# Substitutions in a minibinder against an archaeal nucleotidyltransferase domain-containing protein

The target is a nucleotidyltransferase domain-containing protein from Archaea.

Target sequence: MKEQDINGLAEFFQQQKDIKVAYVFGSEAKGSAGKLSDVDIAVYVDGSVSRKNYLGLKLSILGEISSILKTDRIDLVVMNNAPLLLNYNIIKFGKPLTSNEAERARLETKILSAYLDKKPMFEARTNAYLKKVAKAGLE

Starting binder: MSKSEIEKALKESYKEIVKRLKEAEASGEGVDEAKREAVDGLRDLRKIALKSGLDMLARLFLKAIREILQ

Predicted starting complex, target first:
């Protein structure tokens, strides 16, 4: 993704009063994106916005950023109702598109704290899966 | 109409469809009907986009339809 595209996204999200934090994540954030890769965008919406309004908001954002990036290869995540593991990966490996550091720090602290509370469960699920795969391979 | 003029008209129509859906969501009245109307409108816009060679917009409209029907 070009620097001009990143700047265009940053300007767009800066103007959106309902969006507190935005990130680019996935292969674009890691610098491994190919030309056929989707652009992964995450937004954290202000708490005053009811969940019943997320669909219309999401469609509005998709239309605008598709026009800015000149592509339909966009995956948009609303972090407020996304799985915790996905949100943890977004804050750990993603690149912020918004400049309000106080809002971002507050969000990232909340997500990290929730992740650490659930970390033993995530590790147990991974270990159980690996044991299942290892056992099937011994057959 | 030129391809550029068609593209602008399709983008404006998309914004209007989304605006009406957002209004129904905010009021909480007629949301299911508004979703059906939005899907029907997006299908019409997609047909025009395909006939006009605006494949990116056609895919955007399909993505929007899928979001509504989820």
């Amino acid at each position: 993704m070009k620097e001009q595209d990143i700047n265009g996204l940053a300007e767009f999200f800066q103007q959106q009063k309902d969006i507190k934090v935005a990130y680019v994540f996935g292969s674009e954030a890691k610098g491994s994106a190919g030309k056929l890769s989707d652009v992964d965008i995450a937004v954290y919406v202000d708490g005053s916005v009811s969940r019943k309004n997320y669909l219309g908001l999401k469609l509005s954002i998709l239309g605008e950023i598709s026009s800015i990036l000149k592509t339909d290869r966009i995956d948009l995540v609303v972090m407020n109702n996304a799985p915790l593991l996905l949100n943890y990966n977004i804050i750990k490996f993603g690149k912020p598109l918004t400049s309000n550091e106080a809002e971002r720090a507050r969000l990232e602290t909340k997500i990290l704290s929730a992740y650490l509370d659930k970390k033993p469960m995530f590790e147990a699920r991974t270990n159980a899966y690996l044991k299942k795969v290892a056992k099937a391979g011994l057959e | 109409m030129s391809k550029s003029e068609i593209e602008k008209a399709l983008k404006e129509s998309y914004k209007e469809i989304v605006k009406r859906l957002k209004e129904a969501e905010a009021s909480g009245e007629g949301v299911d009907e508004a979703k059906r109307e939005a899907v029907d409108g997006l299908r019409d816009l997609r047909k025009i986009a395909l006939k006009s060679g605006l494949d990116m917009l056609a895919r955007l409209f399909l993505k929007a339809i899928r979001e509504i029907l989820q």

All structures here are computed, so every effect on binding is a prediction rather than a measurement.

## Binder helix 1 and the target helix

Problem: Is the binder substitution E25Y expected to increase affinity for the target?

Solution: No; a decrease is expected. E25 lies against target N53 and hydrogen-bonds to the backbone of target G56. Tyrosine trades these for contact with target K52 and L55. Binder K22 gains a hydrogen bond, but binder L21 and L60 lose their contacts, suggesting that the ring shifts the fit. The starting design remains the incumbent, the best so far, on which each variant is built.

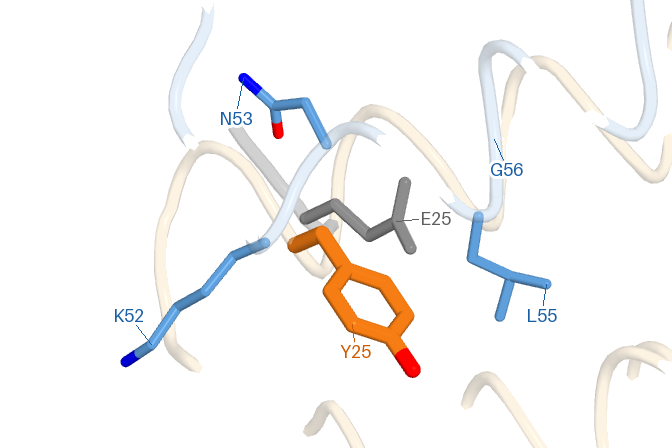
E25Y near target K52, N53, L55 and G56, with the old side chain gray, the new one orange and target residues blue. The close-ups each come from a single predicted structure, whose polar contacts are dashed; only those that persist from model to model count as bonds in the text.

Problem: Would ordering K22I give me a better predicted binder?

Solution: No, an equivalent one, so K22 stays. Isoleucine covers target G56 as lysine does, and binder E25 adds contact with target K52. Lysine's charge seems dispensable here.

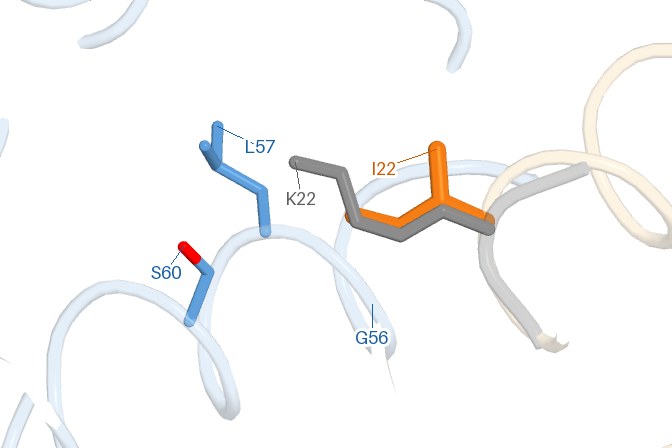
K22I beside target G56, L57 and S60.

Problem: Before I order K22S, E25K and E67Q together, do they hurt predicted binding?

Solution: Yes, it suffers badly. Serine only grazes target G56, and K25 abandons target N53 and G56 for L55. On helix 3, Q67 reduces a salt bridge with target K58 to a hydrogen bond. Any of these could contribute, and none is kept.

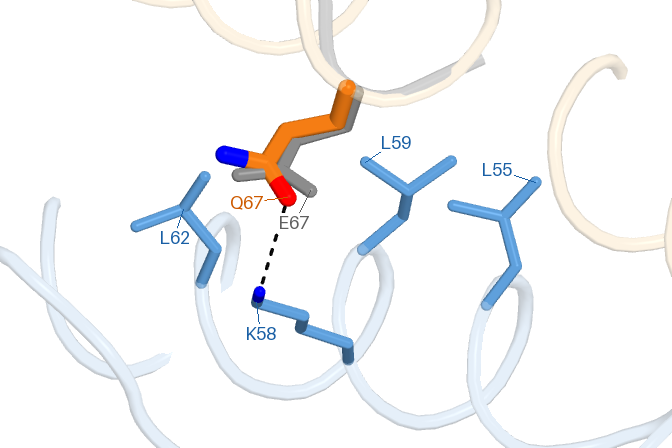
E67Q among target L55, K58, L59 and L62.

Problem: How do E25W, M56H and E67M together change modeled binding?

Solution: They erode it sharply and are dropped. W25 moves to target K52 and L55, while binder L21 loses L55. H56 hardly reaches the target's K70–D72 loop, which methionine rests against. M67 still touches target K58 and L59 but cannot form the salt bridge.

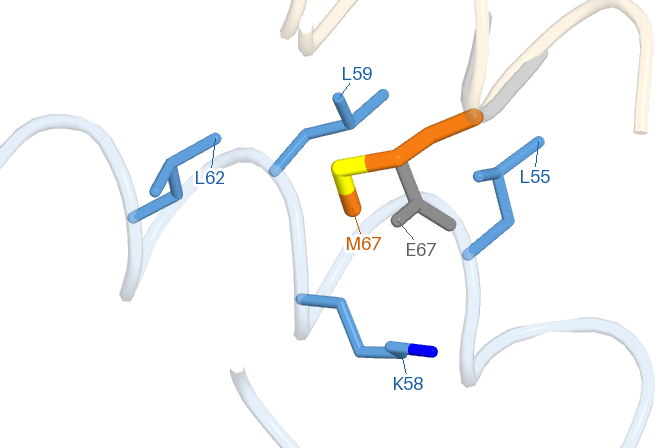
E67M among target L55, K58, L59 and L62.

## Binder helix 3 and the target loop

Problem: Is combining A26K, L60N and K63A expected to increase affinity?

Solution: No; a large decrease is expected, and the incumbent stands. Position 26 keeps its bond to target K52, made through its own backbone. N60 leaves target S66 for D72, while A63 loses lysine's contact with target L62 and its hydrogen bond to the I74 backbone. The helix 3 substitutions are the likelier cause.

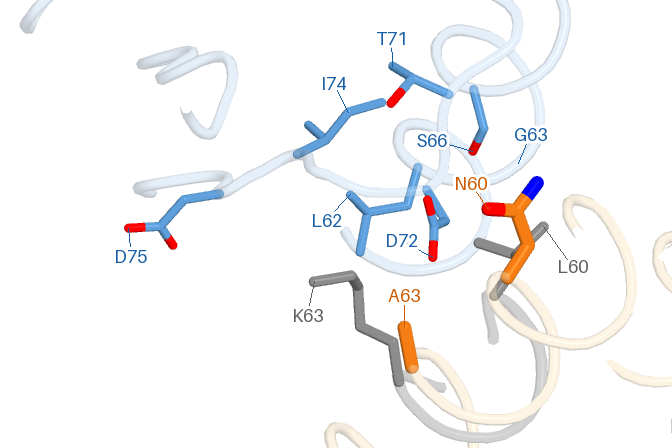
L60N and K63A near target L62, S66, D72 and I74.

Problem: Would ordering R59Y, A64D and E67K together give me a better predicted binder?

Solution: No, a far worse one, which is discarded. It has no reliable modeled placement, so its contacts are unknown. Chemically, it removes the salt bridges from binder R59 to target D72 and from binder E67 to target K58. It also puts an acid near hydrophobic target L59, which A64 only brushes.

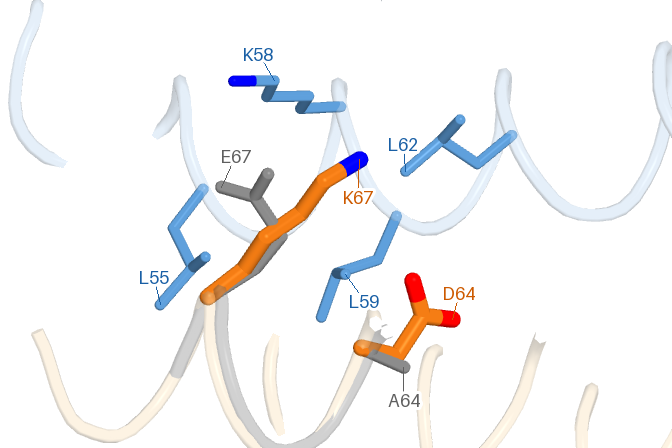
E67K and A64D, laid onto the earlier design's pose, near target L55, K58, L59 and L62.

Problem: Before I order M56W, does it hurt predicted binding?

Solution: No, it helps, and this variant becomes the incumbent. Methionine lies along target K70, T71 and D72; tryptophan rests on target S66 and T71. Its broad ring probably fits better where the target's helix meets the loop.

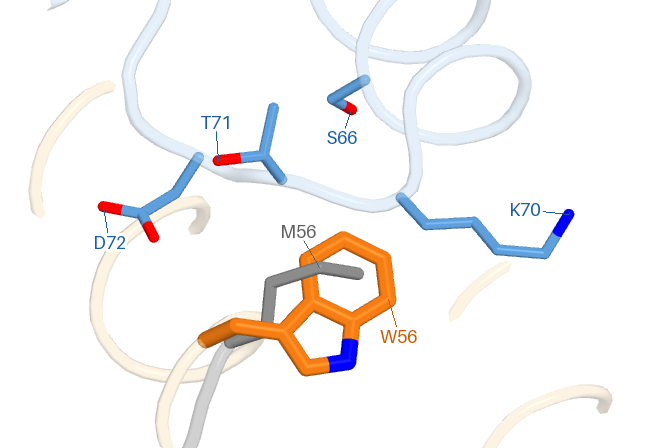
M56W beside target S66, K70, T71 and D72.

## Around binder positions 22 and 25

Problem: How does K22T change modeled binding?

Solution: It erodes it, so K22 stays. Threonine makes only glancing contact with target N53 and G56. Since isoleucine is tolerated, the position seems to need enough nonpolar bulk to cover a glycine, which has no side chain to meet it halfway.

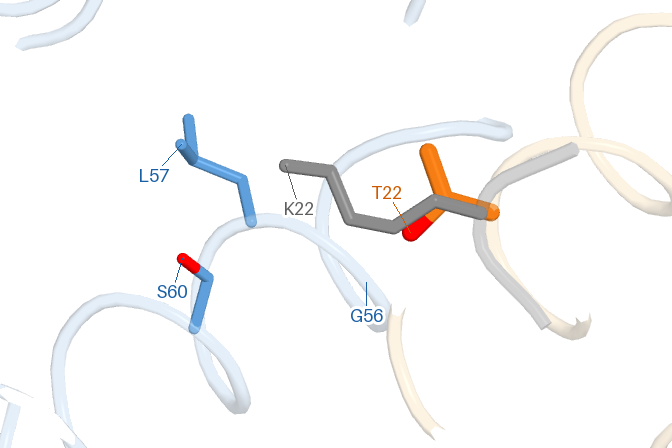
K22T beside target G56, L57 and S60.

Problem: Is combining E25K, K63T and A64G expected to increase affinity?

Solution: No; a large decrease is expected, and none is kept. K25 loses target N53 and G56, T63 loses the bond to target I74, and glycine may loosen helix 3. The salt bridge from binder K15 to target E64 also disappears. New contacts, including one from binder E7 to target K70, evidently do not compensate.

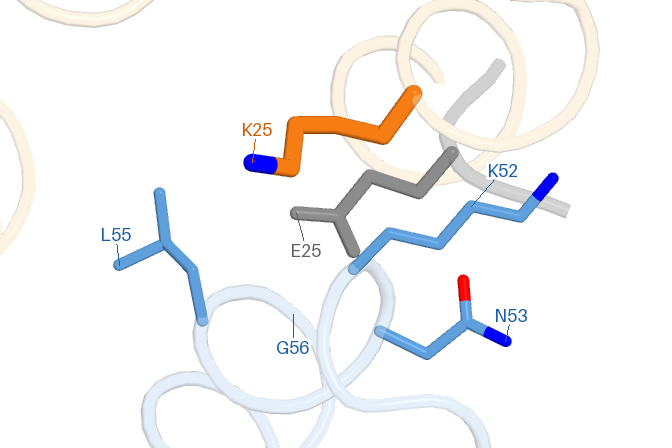
E25K near target K52, N53, L55 and G56.

Problem: Would ordering Y14F, K22L and E25F together give me a better predicted binder?

Solution: No, a much worse one, with no dependable pose, so the incumbent stays. Phenylalanine can make neither Y14's hydrogen bond to the target L59 backbone nor E25's to G56. Those losses are plausible causes, though leucine at 22 cannot be cleared.

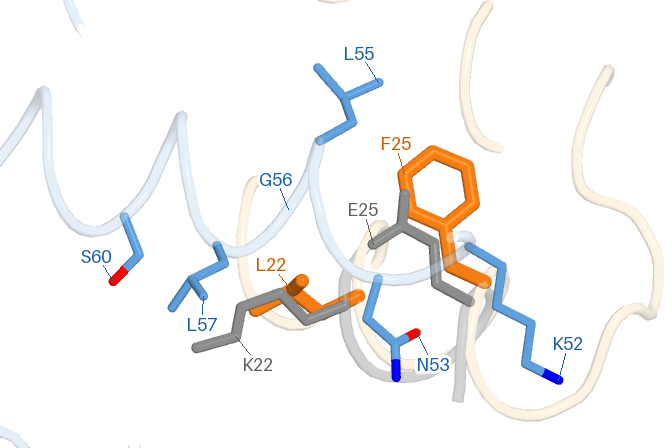
E25F and K22L near target K52, N53, L55, G56 and S60.

## The surface around target G63 and S66

Problem: Before I order W56N, does it hurt predicted binding?

Solution: Yes, it suffers greatly, so W56 stays. Asparagine gives up target S66 and T71 for a hydrogen bond to the K70 backbone, apparently a poor exchange for the ring's surface. Binder R59 also ends up near target R73, where like charges may repel.

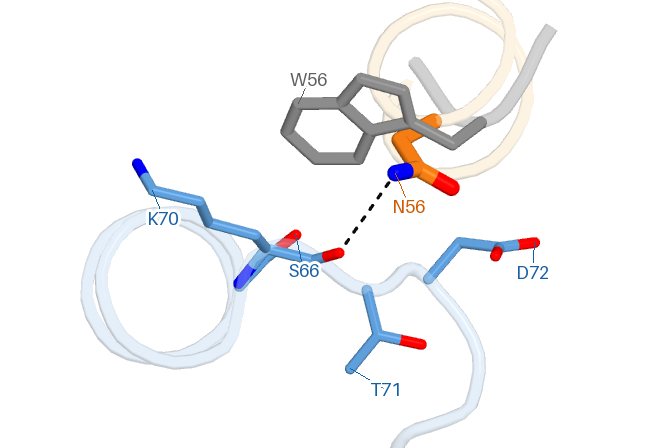
W56N beside target S66, K70, T71 and D72.

Problem: How do A26F, L60F and I68L together change modeled binding?

Solution: They leave it about as is and are not adopted. F26 keeps the backbone bond to target K52 but not to N53, and L68 still meets target L59. F60 adds target G63 to leucine's L62 and S66, while binder W56 loses S66 and binder K63 loses L62. Gains and losses may cancel.

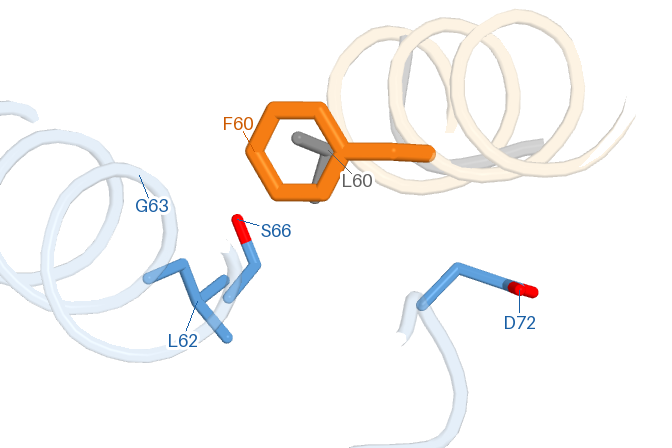
L60F near target L62, G63, S66 and D72.

Problem: Is combining K11M, K15R and L60F expected to increase affinity?

Solution: Yes, an increase is expected, and all three enter the incumbent. Where K11 only skims target S67, methionine settles against target G63, which F60 also covers. R15 preserves the salt bridge to target E64, and binder E7 gains one to target K70, although binder K63 loses target L62. Burying the exposed glycine may help, but no substitution can be credited alone.

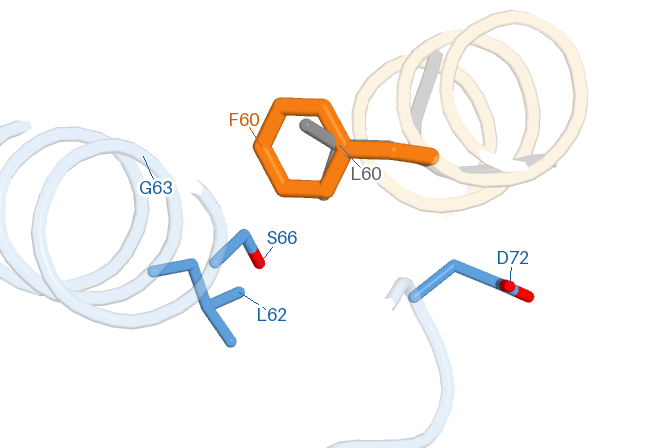
L60F near target L62, G63, S66 and D72.

Problem: Would ordering W56S give me a better predicted binder?

Solution: No, a worse one, so W56 stays. Serine hydrogen-bonds to target D72 but leaves target S66, K70 and T71, and binder E7 loses K70. Binder K63 gains a salt bridge to target D75, yet polar bonds again seem unable to replace the ring.

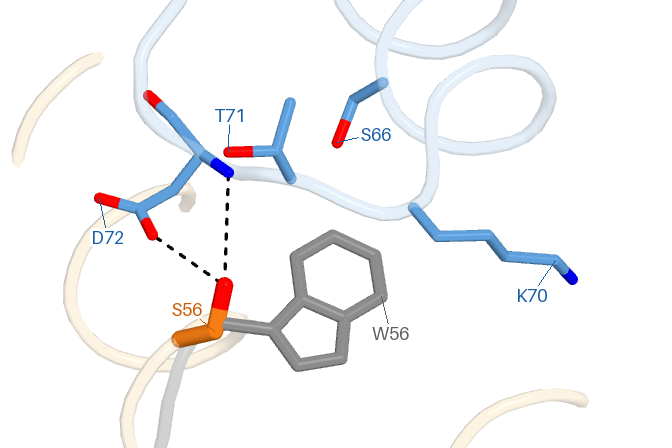
W56S beside target S66, K70, T71 and D72.

Problem: Before I order W56Y, does it hurt predicted binding?

Solution: No, it is essentially neutral, and the incumbent keeps tryptophan. Tyrosine loses target S66 but holds K70 and T71, suggesting that a large aromatic face against the loop is what matters.

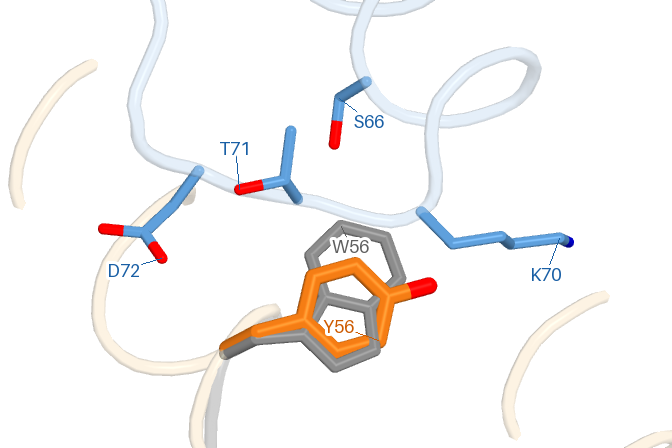
W56Y beside target S66, K70, T71 and D72.

## The middle of binder helix 1

Problem: How does V18M change modeled binding?

Solution: It erodes it severely, so V18 stays. Valine sits against target L59 and S60. Methionine's longer chain may not fit there, but the variant has no trustworthy pose, so contacts cannot confirm this.

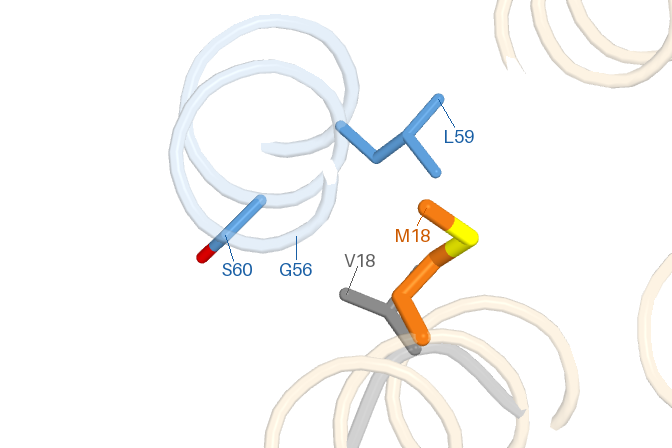
V18M, laid onto the earlier design's pose, near target G56, L59 and S60.

## What the target wants from a binder

The best design carries K11M, K15R, M56W and L60F. It is predicted to bind better than the start, with a confidently modeled interface.

Final binder: MSKSEIEKALMESYREIVKRLKEAEASGEGVDEAKREAVDGLRDLRKIALKSGLDWLARFFLKAIREILQ

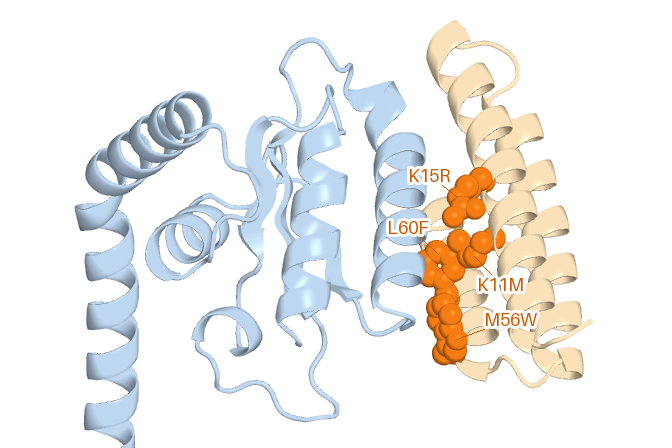
The final complex, with the target pale blue, the binder pale orange and side chains that differ from the start as orange spheres.

The predictions favor a large aromatic, tryptophan or tyrosine, at binder position 56 against the target loop, and disfavor small polar residues there. On helix 1 they favor compact V18 over methionine, lysine or isoleucine over threonine at 22, and E25 reaching target N53 and G56. Nonpolar M11 and F60 over target G63, with R15 facing target E64, are favored as a set.

Less certainly, because these positions change only in combinations, the predictions favor keeping binder Y14 and K63 for their hydrogen bonds to the target backbone, and binder R59 and E67 for their salt bridges to target D72 and K58. Avoid stripping away these polar partners, or placing an aromatic or lysine at 25: every such variant is predicted to bind worse.